Student: The target is a phage tail fiber protein from Bacillaceae, possibly just one domain: MAMTDYLENKVLNAIFKGETYTGPSKFYLTLFTAGPDDTGGGTEVSDSAYVRQEIIFSDIMDGTVSNTNAIEFAPAAVNYGVITHIGIYDSQTGGNLLFYKQLAVPIVAGQSVGVSVQTGELTVSLD

The starting antibody Fv, numbered sequentially along each chain, is: VH: EVQLVESGGGLVQPGGSLRLSCAASGFDIRYKAIHWVRQAPGKGLEWVAGIRALVKETYYADSVKGRFTISADTSKNTAYLQMNSLRAEDTAVYYCARSLLSLYSKMDYWGQGTLVTVSS VL: DIQMTQSPSSLSASVGDRVTITCRASQDVINYLAWYQQKPGKAPKLLISWAANLESGVPSRFSGSGSGTDFTLTISSLQPEDFATYYCQQYFSTLYTFGQGTKVEIK

In silico complex, binder last:
Amino acid sequence: MAMTDYLENKVLNAIFKGETYTGPSKFYLTLFTAGPDDTGGGTEVSDSAYVRQEIIFSDIMDGTVSNTNAIEFAPAAVNYGVITHIGIYDSQTGGNLLFYKQLAVPIVAGQSVGVSVQTGELTVSLD
Amino acid sequence: EVQLVESGGGLVQPGGSLRLSCAASGFDIRYKAIHWVRQAPGKGLEWVAGIRALVKETYYADSVKGRFTISADTSKNTAYLQMNSLRAEDTAVYYCARSLLSLYSKMDYWGQGTLVTVSS
Amino acid sequence: DIQMTQSPSSLSASVGDRVTITCRASQDVINYLAWYQQKPGKAPKLLISWAANLESGVPSRFSGSGSGTDFTLTISSLQPEDFATYYCQQYFSTLYTFGQGTKVEIK
């Protein structure tokens, strides 16, 4: 997954400028129909059934974390659309985009179609 | 195989206390939410309390808040319901149930329940 | 709290009948609605999630429909093992609430 400028600046300020960065207490998986970039943005899914879903990460091993919880998005009430990207936000609403990724294969999520992520399927690595 | 086994029910006088246990097997309770749901004789289901042990969060129905305490011992893979200041209306079969760790989740596995009778 | 109201409270039906049970939420719960089956002396069993999604191992004669505030559980052809009490439950709020139940009895 790619790190955003927001998070990169926080990390660099902590490392090289002696600033304190307090990480978020909660993390949320988000779905996009048009991709964000390093500055944020993109088009997040907008359907009445869509709610950002909490990610509970594992302990860090070799610069890698993964989700410990199975994640379920509600089936779309109308249409989630073609999901091209996912992201990790620090809040269920609003907040800051921390990481994002373009999906290798877009997900078509029309009416009554949900999205799920099994335990361990979402990973974040820093190399 | 996922299983939940409740224990600790019994007869208790009003104002008394009782501790229920929910022993889980086939999954690690750190990665699921555990709930207590009760059913008074001849009545429907009432959610009572929930715990997300991994993130140390607890939730209570208004009817039991301040009297009941949900907890978990992850080393024993067991959740508990401490019931204090019991009233006749707390008489019910108490089920434990499992959901995803995420909020806003349905309950996919249930135990067989343990009967609590509050009577003088 | 989100109140869940089921109708009817009970019904009598014969094997092979089409049975319809309704559930109404006091607030919009979108599709965050589950249906459970409970046989006498047994724990509830999850049948349907997300208003309409049949859980694994549940017979195809069960179906759910609705969204928002009005929901329906349908049994297309009642079988002997379907005589039970059925509950709806909303999970749009962390204060989960159930309907009062609908008892389906043999005629």

Where does it sit?

Tutor: On a patch of loops and a short stretch of strand. VH covers target Ile56 and forms salt bridges with target Lys26, Glu54 and Glu72, while VL lies against target Ser48, Ala49, Ala74 and Pro75. Every structure, gain, loss and tie here is a computational estimate, not a measurement. Each variant is built on the template, the best design so far.

Student: Are VH p.Arg52Phe and VL p.Tyr32Met together likely to reinforce the interaction?

Tutor: No, they likely undermine it severely. VH Arg52 in CDR-H2 pairs with target Glu54, and VL Tyr32 in CDR-L1 hydrogen-bonds to the target's Ala49 backbone and touches Ala74. Phenylalanine lacks the charge and methionine the hydroxyl, but no reliable pose emerges, and either could be responsible.

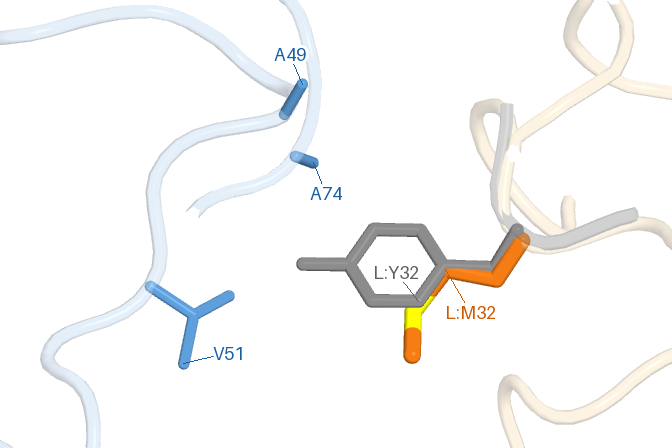
VL p.Tyr32Met overlaid on the template's pose near target Ala49, Val51 and Ala74, with the old side chain gray, the new orange and target residues blue. Here and below, any dashes link polar atoms that lie close in one sampled model; a bond that most other predictions lack is treated as absent in the text.

Student: Is VH p.Ser102Asn expected to enhance or reduce affinity?

Tutor: It is expected to enhance it. In CDR-H3, the serine only grazes the target. Asparagine's longer amide, both donor and acceptor, hydrogen-bonds to target Gln53, Asn69 and the backbone of Glu54, against which it also rests. This becomes the template.

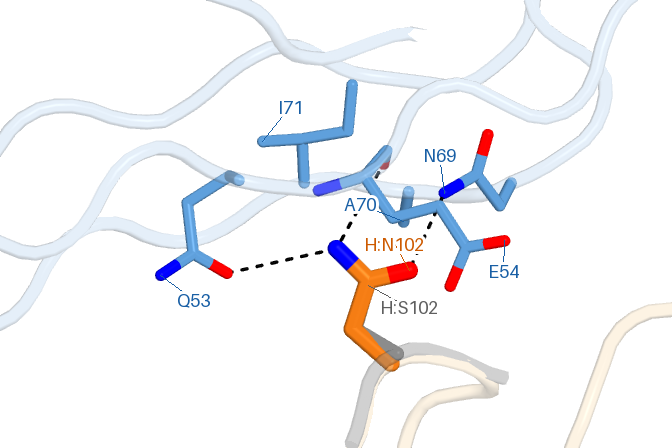
VH p.Ser102Asn with target Gln53, Glu54, Asn69, Ala70 and Ile71.

Student: Can a variant with VH p.Lys32Glu and VL p.Phe92Trp out-bind the template?

Tutor: Yes, it is predicted to, and both mutations carry forward. VH position 32 in CDR-H1 has no lasting contact either way. In CDR-L3, the larger tryptophan reaches target Val51, which phenylalanine does not. That nonpolar contact could explain the gain, but neither mutation is tested alone.

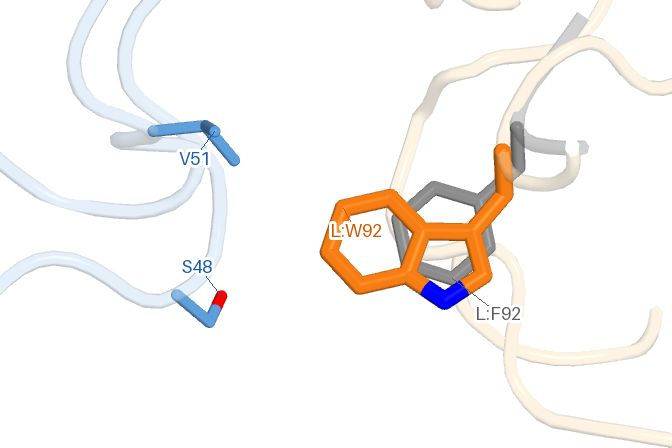
VL p.Phe92Trp with target Ser48 and Val51.

Student: Is VH p.Asn102Arg likely to reinforce the interaction?

Tutor: No, it likely undermines it. Arginine hydrogen-bonds to target Gln53 but gives up asparagine's hold on Glu54 and Asn69. It may be too long to fit between them.

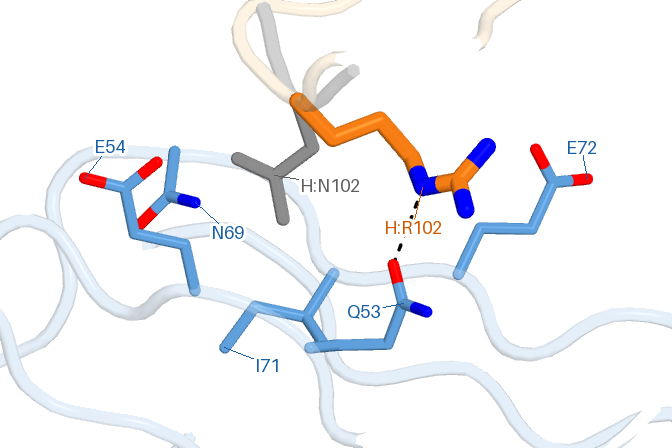
VH p.Asn102Arg with target Gln53, Glu54, Asn69, Ile71 and Glu72.

Student: Should VH p.Glu32Tyr with VH p.Met107Leu raise or lower affinity?

Tutor: Neither is expected, so the template stays. These CDR-H1 and CDR-H3 positions make no sustained target contact before or after, and the tie suggests that the glutamate's charge is dispensable.

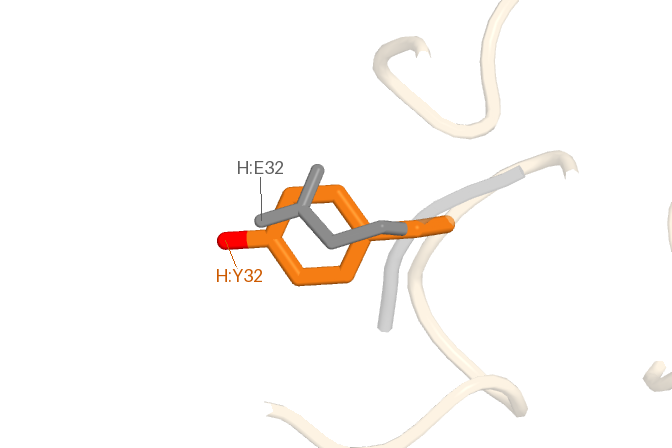
VH p.Glu32Tyr, with no target residue near enough to draw.

Student: Can the VH p.Tyr31Ser variant out-bind the template?

Tutor: No, the prediction is roughly a tie. The CDR-H1 tyrosine leans on target Thr68, and serine loses that contact, which apparently contributes little. The template keeps tyrosine.

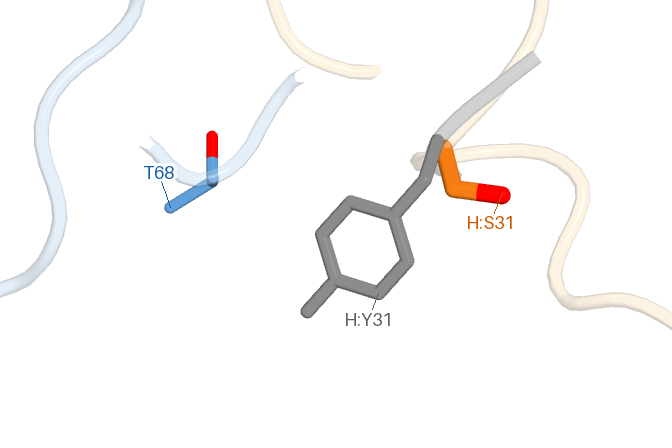
VH p.Tyr31Ser with target Thr68.

Student: Are VH p.Asn102Ser and VL p.Ile30Gly likely to strengthen the interaction?

Tutor: No, they likely weaken it greatly. Serine hydrogen-bonds to target Asn69 and the Ala70 backbone but lets go of Glu54. In CDR-L1, glycine loses isoleucine's packing against target Ser48 and Ala49, and VL Tyr32 stops packing against Ala49 too. This pair alone cannot apportion the damage.

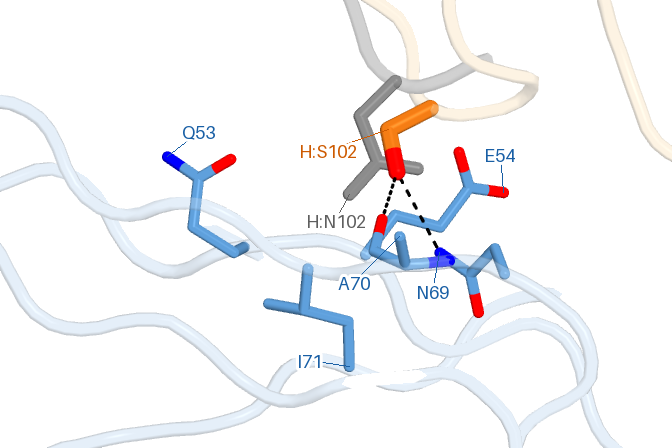
VH p.Asn102Ser with target Gln53, Glu54, Asn69, Ala70 and Ile71.

Student: Are VH p.Val55Ala and VH p.Tyr104Glu expected to enhance or reduce affinity?

Tutor: They are expected to reduce it. In CDR-H2, alanine cannot reach target Ile56 as valine does. In CDR-H3, tyrosine brushes target Val51 and Gln92, and glutamate only Val51. VH Asn102 also loses its contacts with target Glu54 and Asn69, so either mutation may unsettle the wider fit.

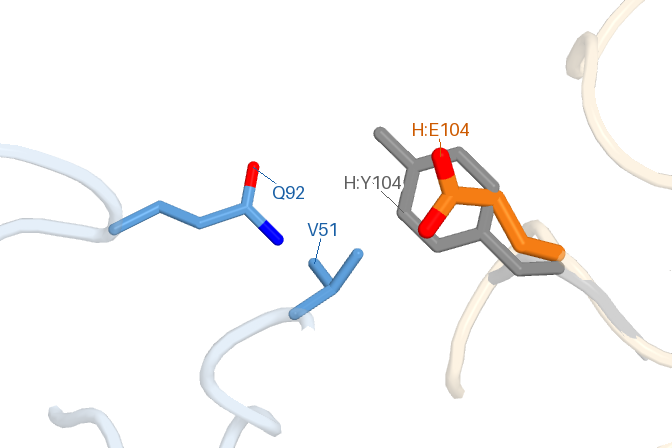
VH p.Tyr104Glu with target Val51 and Gln92.

Student: Can VL p.Asn31Trp with VL p.Trp50Ile out-bind the template?

Tutor: No, it is predicted to fall far short. VL Asn31 in CDR-L1 hydrogen-bonds to the target's Pro75 backbone. VL Trp50 in CDR-L2 hydrogen-bonds to target Glu72 and covers it, Ala74 and Pro75. Added bulk at one position or the lost ring at the other could matter, but the variant's placement is too uncertain to say.

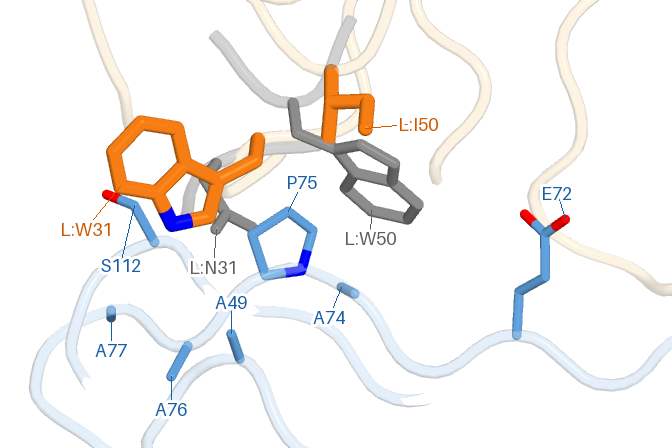
VL p.Asn31Trp and p.Trp50Ile with target Ala49, Glu72, Ala74, Pro75, Ala76, Ala77 and Ser112.

Student: Is VL p.Ile30Gly alone likely to reinforce the interaction?

Tutor: No, it likely undermines it badly, even with VH Asn102 retained. Contact with target Ser48 and Ala49 disappears, as does the packing of VL Tyr32 against Ala49 and VH Asn102 against target Glu54. The isoleucine seems to brace the interface beyond its own patch.

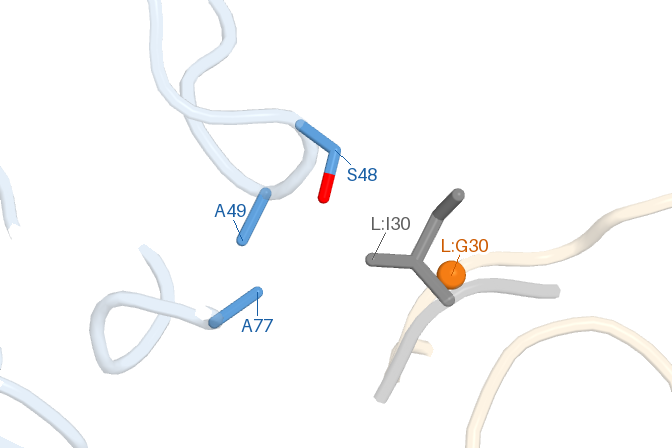
VL p.Ile30Gly with target Ser48, Ala49 and Ala77.

Student: Would VH p.Asn102Glu enhance or reduce affinity?

Tutor: A reduction is expected. Glutamate leaves target Glu54 and Asn69 to lie against Glu72 and hydrogen-bond to its backbone. It lacks asparagine's donor group, and its charge probably suits these acidic neighbors poorly.

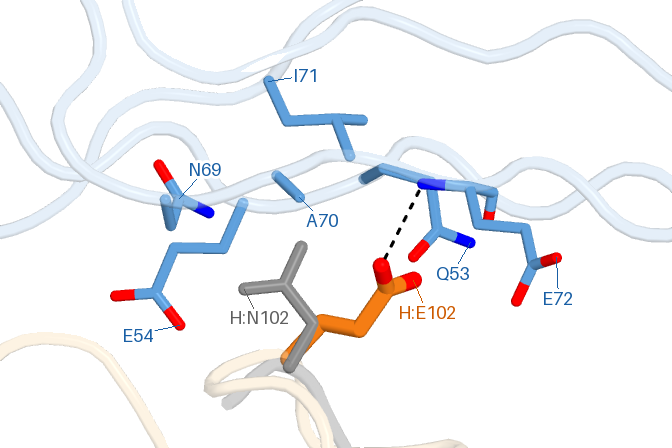
VH p.Asn102Glu with target Gln53, Glu54, Asn69, Ala70, Ile71 and Glu72.

Student: Can the VH p.Leu101Gly variant out-bind the template?

Tutor: No, it falls short in the prediction. This CDR-H3 leucine nestles against target Ile56, which glycine scarcely reaches. VH Asn102 also loses its bond to the target's Glu54 backbone, perhaps because the loop loosens.

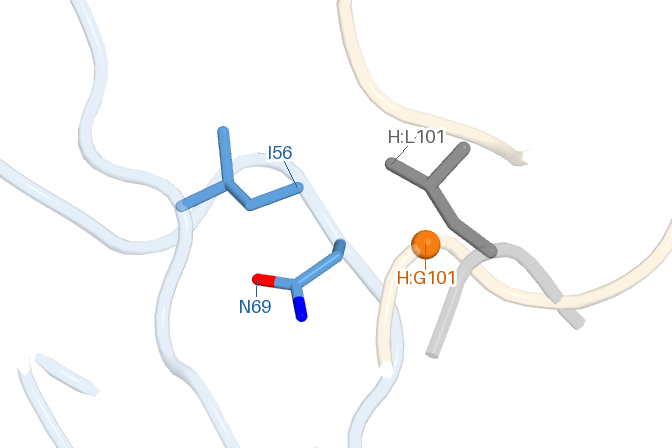
VH p.Leu101Gly with target Ile56 and Asn69.

Student: Are VH p.Asn102Leu and VL p.Trp92Phe likely to reinforce the interaction?

Tutor: No, they likely undermine it sharply. Leucine cannot make asparagine's hydrogen bonds to target Glu54 and Asn69, and phenylalanine replaces the ring that reaches target Val51. Without a dependable pose, the new contacts are unknown.

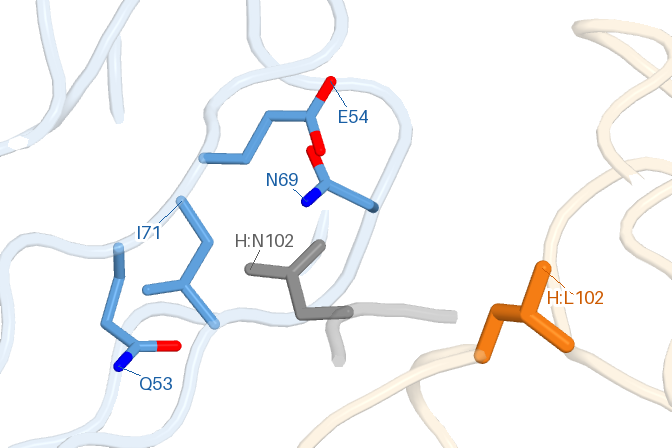
VH p.Asn102Leu overlaid on the template's pose, with target Gln53, Glu54, Asn69 and Ile71.

Student: Is VH p.Leu101Ile expected to enhance or reduce affinity?

Tutor: It is expected to enhance it, and becomes the template. Leucine currently packs against target Ile56, whereas isoleucine also meets Asn69. Branching nearer the backbone may fit this spot better while keeping the nonpolar bulk.

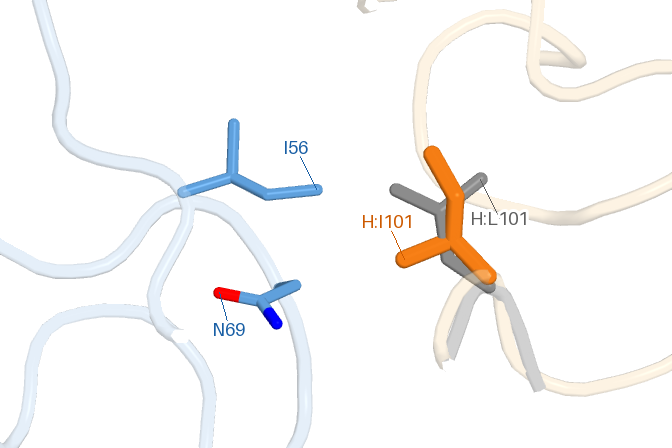
VH p.Leu101Ile with target Ile56 and Asn69.

Student: Can VH p.Asn102Leu alone out-bind this template?

Tutor: No, it is predicted to fall far short. Asparagine's bonds to target Gln53, Glu54 and Asn69 vanish, and leucine finds no stable contact. VH Leu54 and Val55 leave target Ile56, which VH Tyr31 now touches, and VH Leu100 leaves target Glu72. Similar size apparently cannot replace the amide.

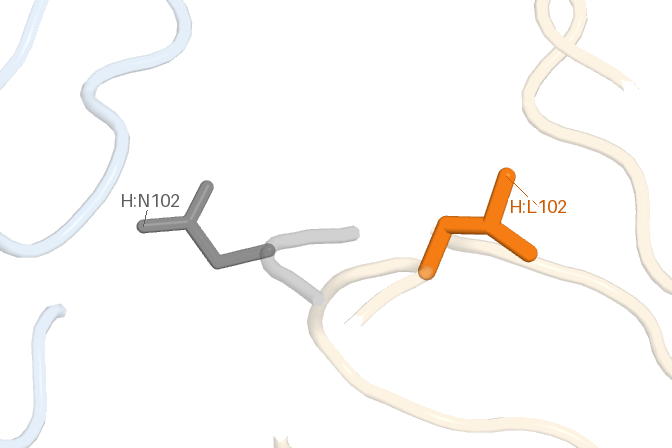
VH p.Asn102Leu, with the previous binder overlaid on the new pose and no target residue near enough to draw.

Student: Which design comes out best?

Tutor: The one carrying VH p.Lys32Glu, p.Leu101Ile and p.Ser102Asn with VL p.Phe92Trp. It has a confidently modelled interface and is predicted to bind far better than the start: VH: EVQLVESGGGLVQPGGSLRLSCAASGFDIRYEAIHWVRQAPGKGLEWVAGIRALVKETYYADSVKGRFTISADTSKNTAYLQMNSLRAEDTAVYYCARSLINLYSKMDYWGQGTLVTVSS VL: DIQMTQSPSSLSASVGDRVTITCRASQDVINYLAWYQQKPGKAPKLLISWAANLESGVPSRFSGSGSGTDFTLTISSLQPEDFATYYCQQYWSTLYTFGQGTKVEIK

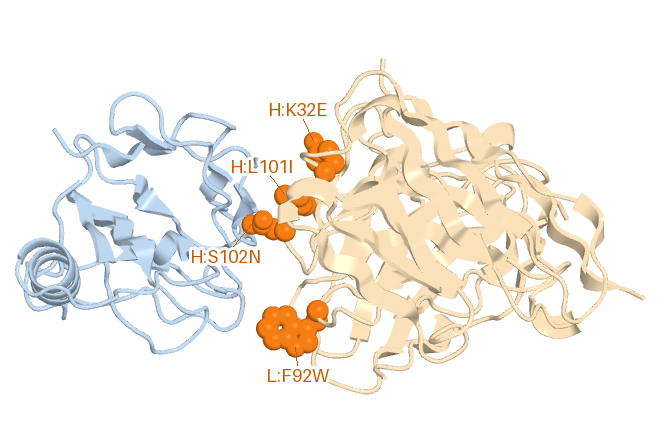
The final complex, with the target pale blue, the binder pale orange and side chains that differ from the start as orange spheres.

Student: So what does this target want from a binder?

Tutor: The predictions favor a compact, neutral amide at VH 102, bonding to target Gln53, Glu54 and Asn69, over serine, arginine, glutamate or leucine. They favor branched nonpolar side chains, isoleucine in both cases, at VH 101 against target Ile56 and at VL 30 against target Ser48 and Ala49. Avoid glycine at either.

With evidence only from paired mutations, they also favor VL Trp92 against target Val51, and keeping VH Arg52, Val55 and Tyr104 and VL Asn31, Tyr32 and Trp50. The salt bridges from VH Glu57 and Lys106 to target Lys26 and Glu72, respectively, persist but are untested. VH 31, 32 and 107 appear tolerant of the substitutions tried.